Scientist: The target is the hydrogenase maturation factor HypA from Coriobacteriales: MHELGIVYHIIRDVENVARANGVCHVSSVTLLLGEVSGVVPDLLLDAWRWAADKKSITQGAELIVEPVEAVTHCEACGRDYATVEHGKTCPHCGSGETYLLQGQEVMIKQIETPDEDPAGAAPDGPSDAPDAVDAANPLHIA

The starting binder is a nanobody: QVQLVESGGGLVQAEGSLRLSCLVSGDTSNFYNMGWYRQAPGKQREFVARILGFIITSYADSVRGRFTISKDNSKKTLYLQMGSLQPEDTAVYYCRLTESGSYWGQGTQVTVSS

A model of the two together, with the target as the first chain:
Amino acid sequence: MHELGIVYHIIRDVENVARANGVCHVSSVTLLLGEVSGVVPDLLLDAWRWAADKKSITQGAELIVEPVEAVTHCEACGRDYATVEHGKTCPHCGSGETYLLQGQEVMIKQIETPDEDPAGAAPDGPSDAPDAVDAANPLHIA
Amino acid sequence: QVQLVESGGGLVQAEGSLRLSCLVSGDTSNFYNMGWYRQAPGKQREFVARILGFIITSYADSVRGRFTISKDNSKKTLYLQMGSLQPEDTAVYYCRLTESGSYWGQGTQVTVSS
Repeated sequence: MHELGIVYHIIRDVENVARANGVCHVSSVTLLLGEVSGVVPDLLLDAWRWAADKKSITQGAELIVEPVEAVTHCEACGRDYATVEHGKTCPHCGSGETYLLQGQEVMIKQIETPDEDPAGAAPDGPSDAPDAVDAANPLHIA
Repeated sequence: QVQLVESGGGLVQAEGSLRLSCLVSGDTSNFYNMGWYRQAPGKQREFVARILGFIITSYADSVRGRFTISKDNSKKTLYLQMGSLQPEDTAVYYCRLTESGSYWGQGTQVTVSS
């Protein structure tokens, strides 16, 4: 099942980020999920419940799915349009010179931890840890 | 030589919303561990929310689901979006930056009336 493979990648990435920041447990993971990603949210959530409870860092953690609308850009007229309704043909000018701007995302947006002050973290945060991502640049799922 | 200046406080009715801002100025490249704390009259200062980097957050149970912490490094600004405000949220809200020690702002008053 593709959803279970995606869940394994999410858990790995969460473990890496949590460990780099001295975080021992997470309470939730928010995932940006594109409308045309091909990922079925209910199957993803089922796989998450099963796999996440097997890892100490993600045990009991909730997976929160935030949908991302699929939007296409027309290069001929410069307008954007909803991908699902119109596909590759611009509804404004009829051009096929279009490309998808968004809607294929499978990305970690945010991780919540119950800890006020993560145990084991350095007082200043990790100086040699991987850079944390911001909301404008979420972690990508491989 | 780091200064934190909070803004966005004020008077709001119960169930209302406010967004607090904290501008970081001065000579630091470390905006990694930032948070919000609050102090009501006659009480100790308490934790509200924290963000490590941009993606790892934690919240006090009393505000979880109602408040959202975020930051914008390009503007050197920490935010607290407060929703579904209750009179119990009335306090002075302080921004904190933690590095080798702690830096605190002077606070901004939030008053929630019923």

With each chain numbered sequentially, where do they meet?

Colleague: The binder's CDR2 pairs with a target strand, I55 and T57 making backbone hydrogen bonds to target I111, and T57 also to T113. Binder I56 rests against target V17, N21, V23 and T113. Binder Y32 hydrogen-bonds to target N21, R50 reaches the target's acidic D115–D117 loop, and R64 forms a salt bridge with target E112. All structures and binding outcomes here are computed predictions, not measurements.

Scientist: What does the substitution T57V do?

Colleague: It is predicted to bind more tightly and becomes the reference, the design that subsequent steps build on. Valine gives up the hydrogen bond to target Q110 but lies against Q110 and E112, keeping the backbone pairing. Its preference for strands may help. The pose also shifts, loosening binder R50 from the acidic loop.

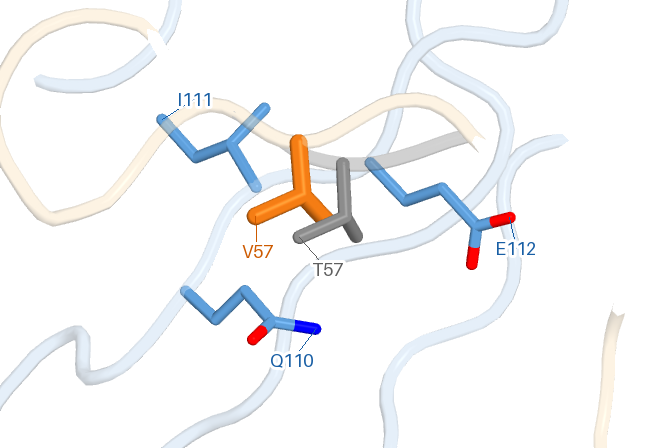
T57V beside target Q110, I111 and E112, with the old side chain gray, the new orange and target residues blue. These views use one predicted model apiece and draw its polar contacts as dashes; the description keeps to bonds found in a majority of the models.

Scientist: And N33D/R50T?

Colleague: Predicted binding weakens, so the reference stays. Both original residues only graze the target; D33 has no lasting contact and T50 just brushes target P118. A more negative binder may suit this acidic site poorly.

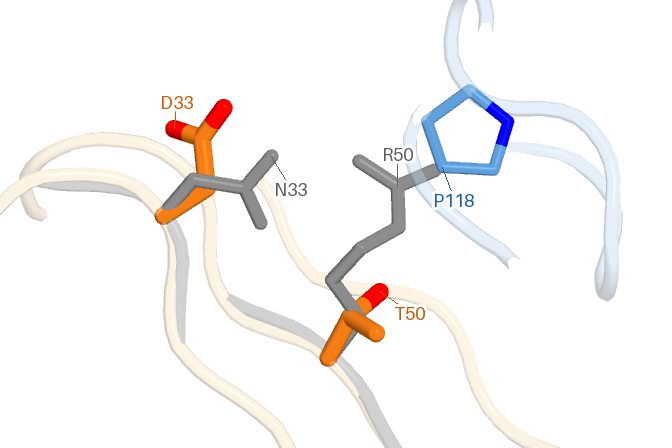
N33D/R50T near target P118, with the old binder laid onto the new pose.

Scientist: What about Y32I/L52H?

Colleague: That is less likely to bind, by the model. Isoleucine loses tyrosine's hydrogen bond to target N21 and its contact with A129 and A132. Binder position 52 skims N21 either way, so losing tyrosine is the likelier cause.

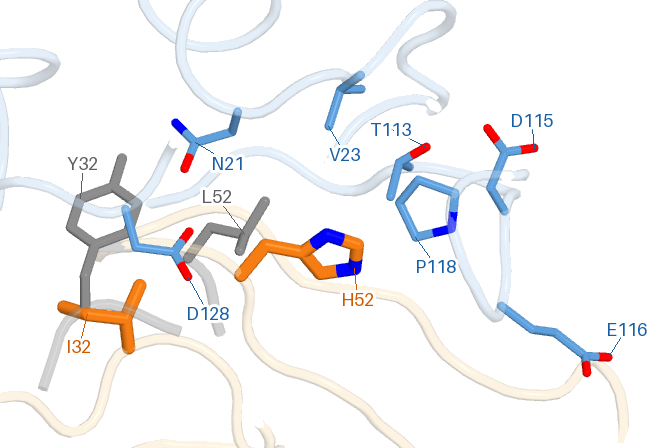
Y32I/L52H with target residues including N21, V23 and P118.

Scientist: How does I56L/V57H fare?

Colleague: It is expected to bind more weakly. Leucine trades target V23 for I111, while histidine hydrogen-bonds to target Q110 but leaves E112. The backbone pairing survives, though this strand may prefer the β-branched residues it loses.

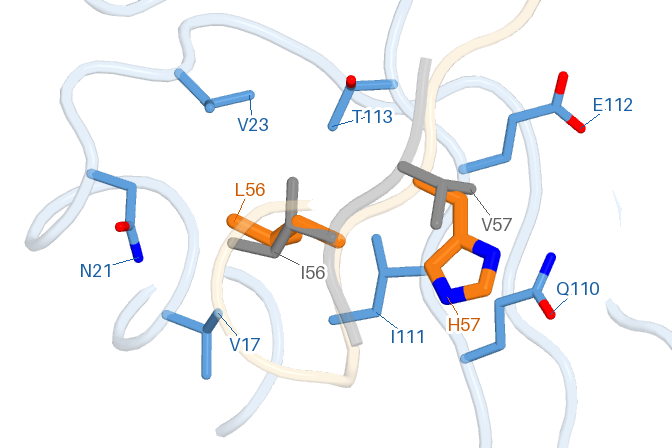
I56L/V57H among target V17, N21, V23 and Q110–T113.

Scientist: What happens with N33H/S58Y?

Colleague: Binding becomes far less likely, by the model. Originally N33 lightly touches target S127, and S58 target T113 and D115. The variant cannot be placed reliably, so crowding by tyrosine is only a guess.

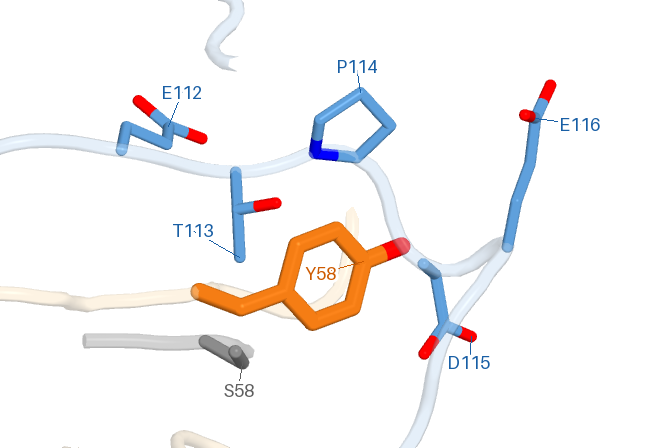
S58Y beside target E112–E116.

Scientist: And F54Q/S58V?

Colleague: The prediction is weaker binding. Glutamine loses phenylalanine's contact with target A135, while valine settles against target D115 and E116. A nonpolar group may be unwelcome beside those acids, but the two effects are not separated.

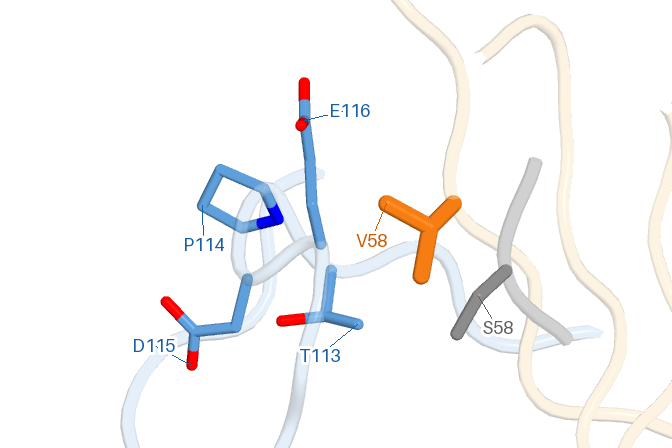
S58V beside target T113–E116.

Scientist: What does F54Y do?

Colleague: Predicted binding is about the same, and the reference stands. Tyrosine also loses target A135, suggesting that this contact matters little.

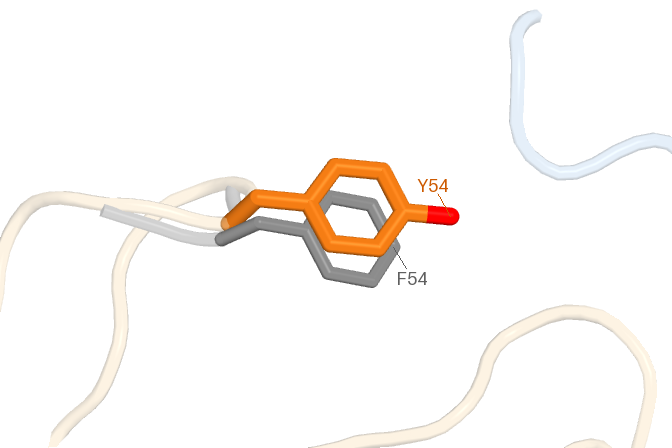
F54Y, with the old binder laid onto the new pose and no target residue close enough to draw.

Scientist: How about I55E/V57H?

Colleague: The model finds it far less likely to bind and gives no dependable pose. In the reference, I55 lies against target K109 and L139, and both replaced residues pair with the target strand. V57H appears in a milder setback earlier, so charge at 55 may add to the damage.

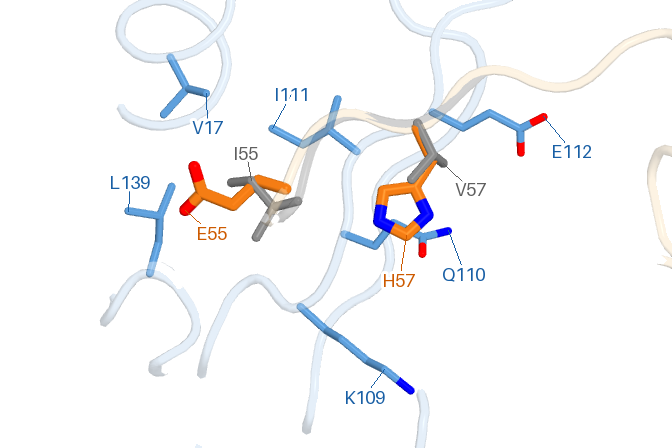
I55E/V57H laid onto the earlier pose, near target K109–E112 and L139.

Scientist: And R50I/S58D?

Colleague: Modeled binding is far less likely, with no trustworthy placement. Both original residues lightly touch the target around D115. Removing a positive charge and adding a negative one there plausibly causes repulsion.

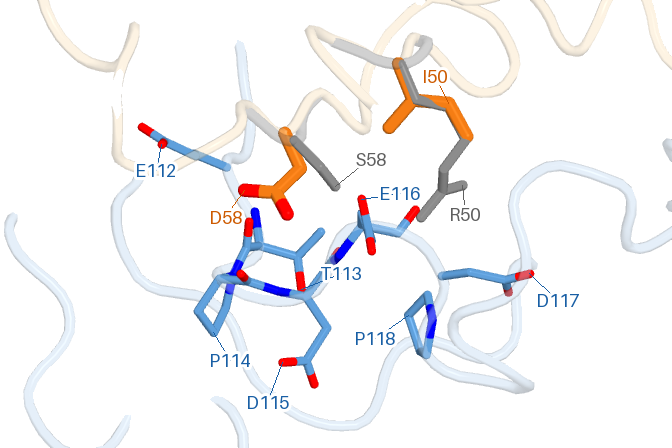
R50I/S58D laid onto the earlier pose, along target E112–P118.

Scientist: What comes of T98V/S102D?

Colleague: This pair is predicted to bind more tightly and becomes the reference. Position 98 loses contact with target S127, and 102 has no stable contact before or after. The pose shifts and binder Y32 leans onto target N21, but the contacts do not clearly explain the gain.

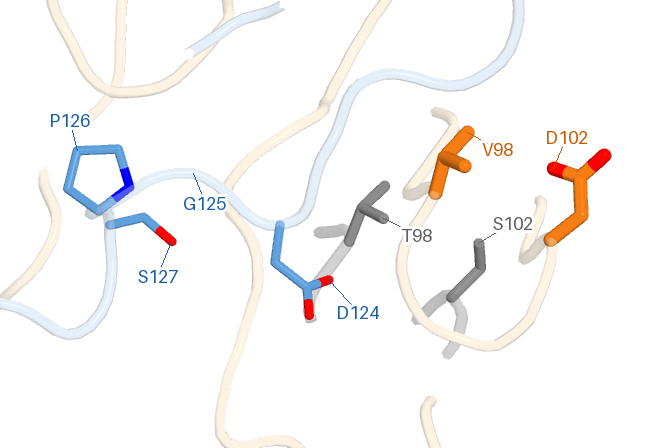
T98V/S102D with target D124–S127.

Scientist: What about F54Q/S100R?

Colleague: Tighter binding is predicted, and both substitutions enter the reference. Where serine has no lasting contact, R100 forms a salt bridge with target D124. Position 54 merely goes from grazing target N137 to grazing D131. The bridge is an appealing explanation, though this step does not isolate it.

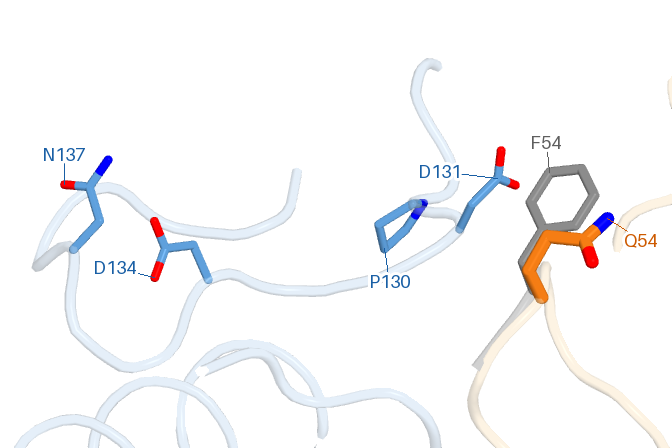
F54Q near target P130, D131, D134 and N137.

Scientist: And Q54F/I56F?

Colleague: It is predicted to bind far more weakly. F54 meets target V133 and A135. F56 keeps isoleucine's target partners, V17 and N21, and adds A18, V23, I111 and T113. However, binder I55 loses target K109, and R50 loses its bond to target D115. The ring at 56 may be too bulky between helix and strand.

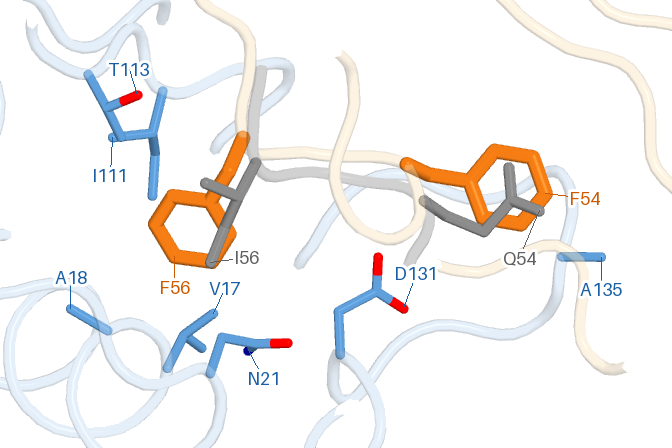
Q54F/I56F with target residues including V17, N21, I111 and A135.

Scientist: How does I56F/R100E fare?

Colleague: Again, predicted binding is far weaker. F56 makes the same broad contacts, while glutamate loses the bridge to target D124 and may repel it. Two large losses share I56F, which casts suspicion on it without isolating it.

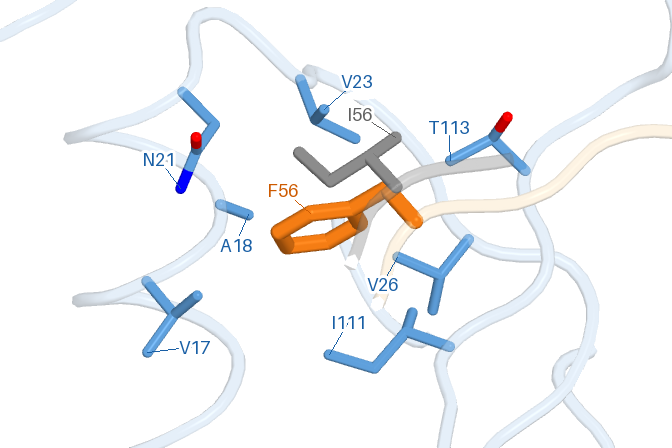
I56F among target V17, A18, N21, V23, V26, I111 and T113.

Scientist: What does N30Y/Y32N do?

Colleague: The prediction hardly moves, so the reference is kept. Position 30 loses a faint contact with target D124. N32 gives up tyrosine's contact with target G125 and P126 but still hydrogen-bonds to N21. Given the earlier Y32I result, that bond may matter more than the ring.

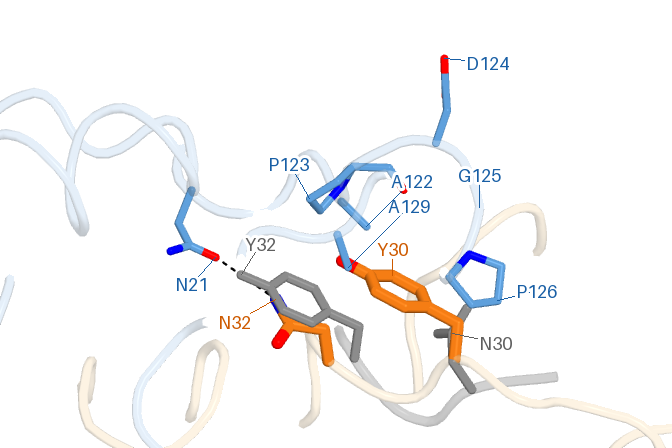
N30Y/Y32N near target N21 and A122–P126.

Scientist: And N30H/Q54N?

Colleague: It is about as likely to bind, by the model, and is not carried forward. H30 no longer brushes target D124. N54 hydrogen-bonds to the backbone of target A135 and A136, where glutamine only grazes D131. Binder R50 loses its bond to target D115, perhaps offsetting that.

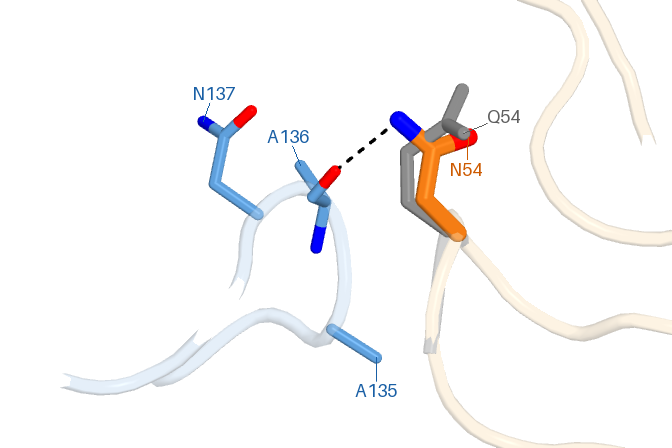
Q54N near target A135–N137, with the old binder laid onto the new pose.

Scientist: What about N30D/Q54F?

Colleague: Weaker binding is expected. F54 regains target A135, and binder R50 swaps its bond to target D115 for a salt bridge with D117. D30 loses the slight contact with target D124, possibly through repulsion, though either substitution could be responsible.

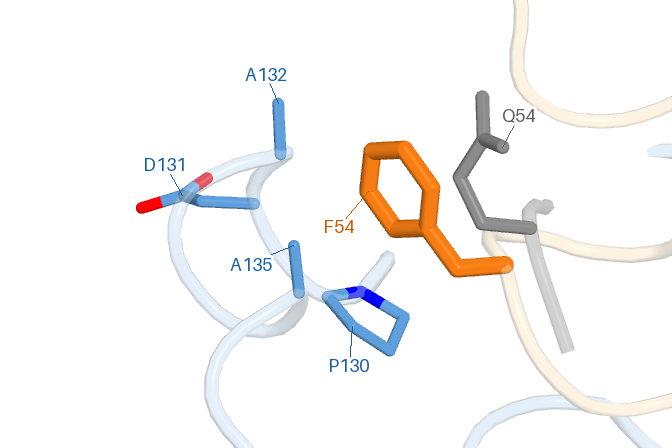
Q54F near target P130–A132 and A135.

Scientist: And G53R/I56R?

Colleague: By the model, it is far less likely to bind, and no reliable pose emerges. G53 has no stable target contact, but I56 sits against target V17 and N21, where a long, charged arginine probably fits badly. Replacing glycine could also strain the binder's loop.

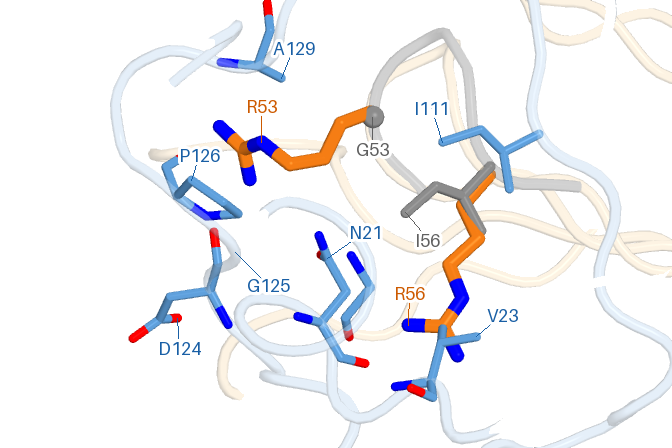
G53R/I56R laid onto the earlier pose, near target residues including N21, V23, I111 and D124.

Scientist: Which design is best overall?

Colleague: The one carrying F54Q/T57V/T98V/S100R/S102D. It is predicted to bind far more tightly than the start, with moderate confidence in its interface: QVQLVESGGGLVQAEGSLRLSCLVSGDTSNFYNMGWYRQAPGKQREFVARILGQIIVSYADSVRGRFTISKDNSKKTLYLQMGSLQPEDTAVYYCRLVERGDYWGQGTQVTVSS

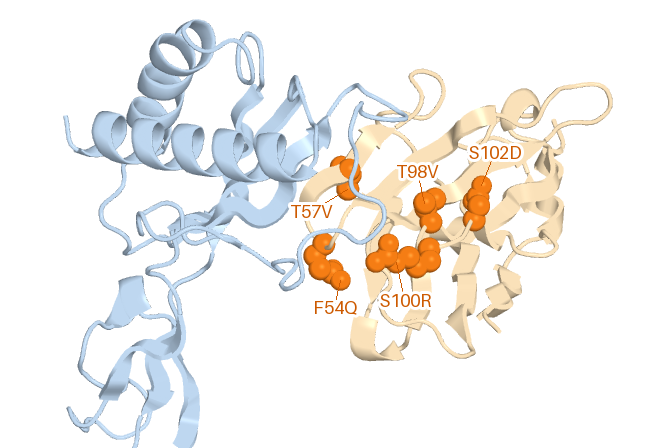
The whole final complex, target pale blue and binder pale orange, with side chains that differ from the start as orange spheres.

Scientist: So what does this target want from a binder?

Colleague: The predictions favor a CDR2 strand paired with target I111 and T113, with β-branched hydrophobic side chains: I55 against target K109, I56 against V17 and N21, and V57 against Q110 and E112. Only T57V shows a benefit on its own.

Around that core, they favor a hydrogen-bonding residue at binder position 32 for target N21, a small serine at 58, and arginines at 50, 64 and 100 facing the target's D115–E116 backbone, E112 and D124, respectively. Binder position 54 accepts glutamine or asparagine.

They disfavor variants with aromatic bulk or charge at 56, acids at 55, 58 or 100, or loss of R50, although all those warnings come from paired substitutions. Extra contacts alone do not ensure tighter predicted binding.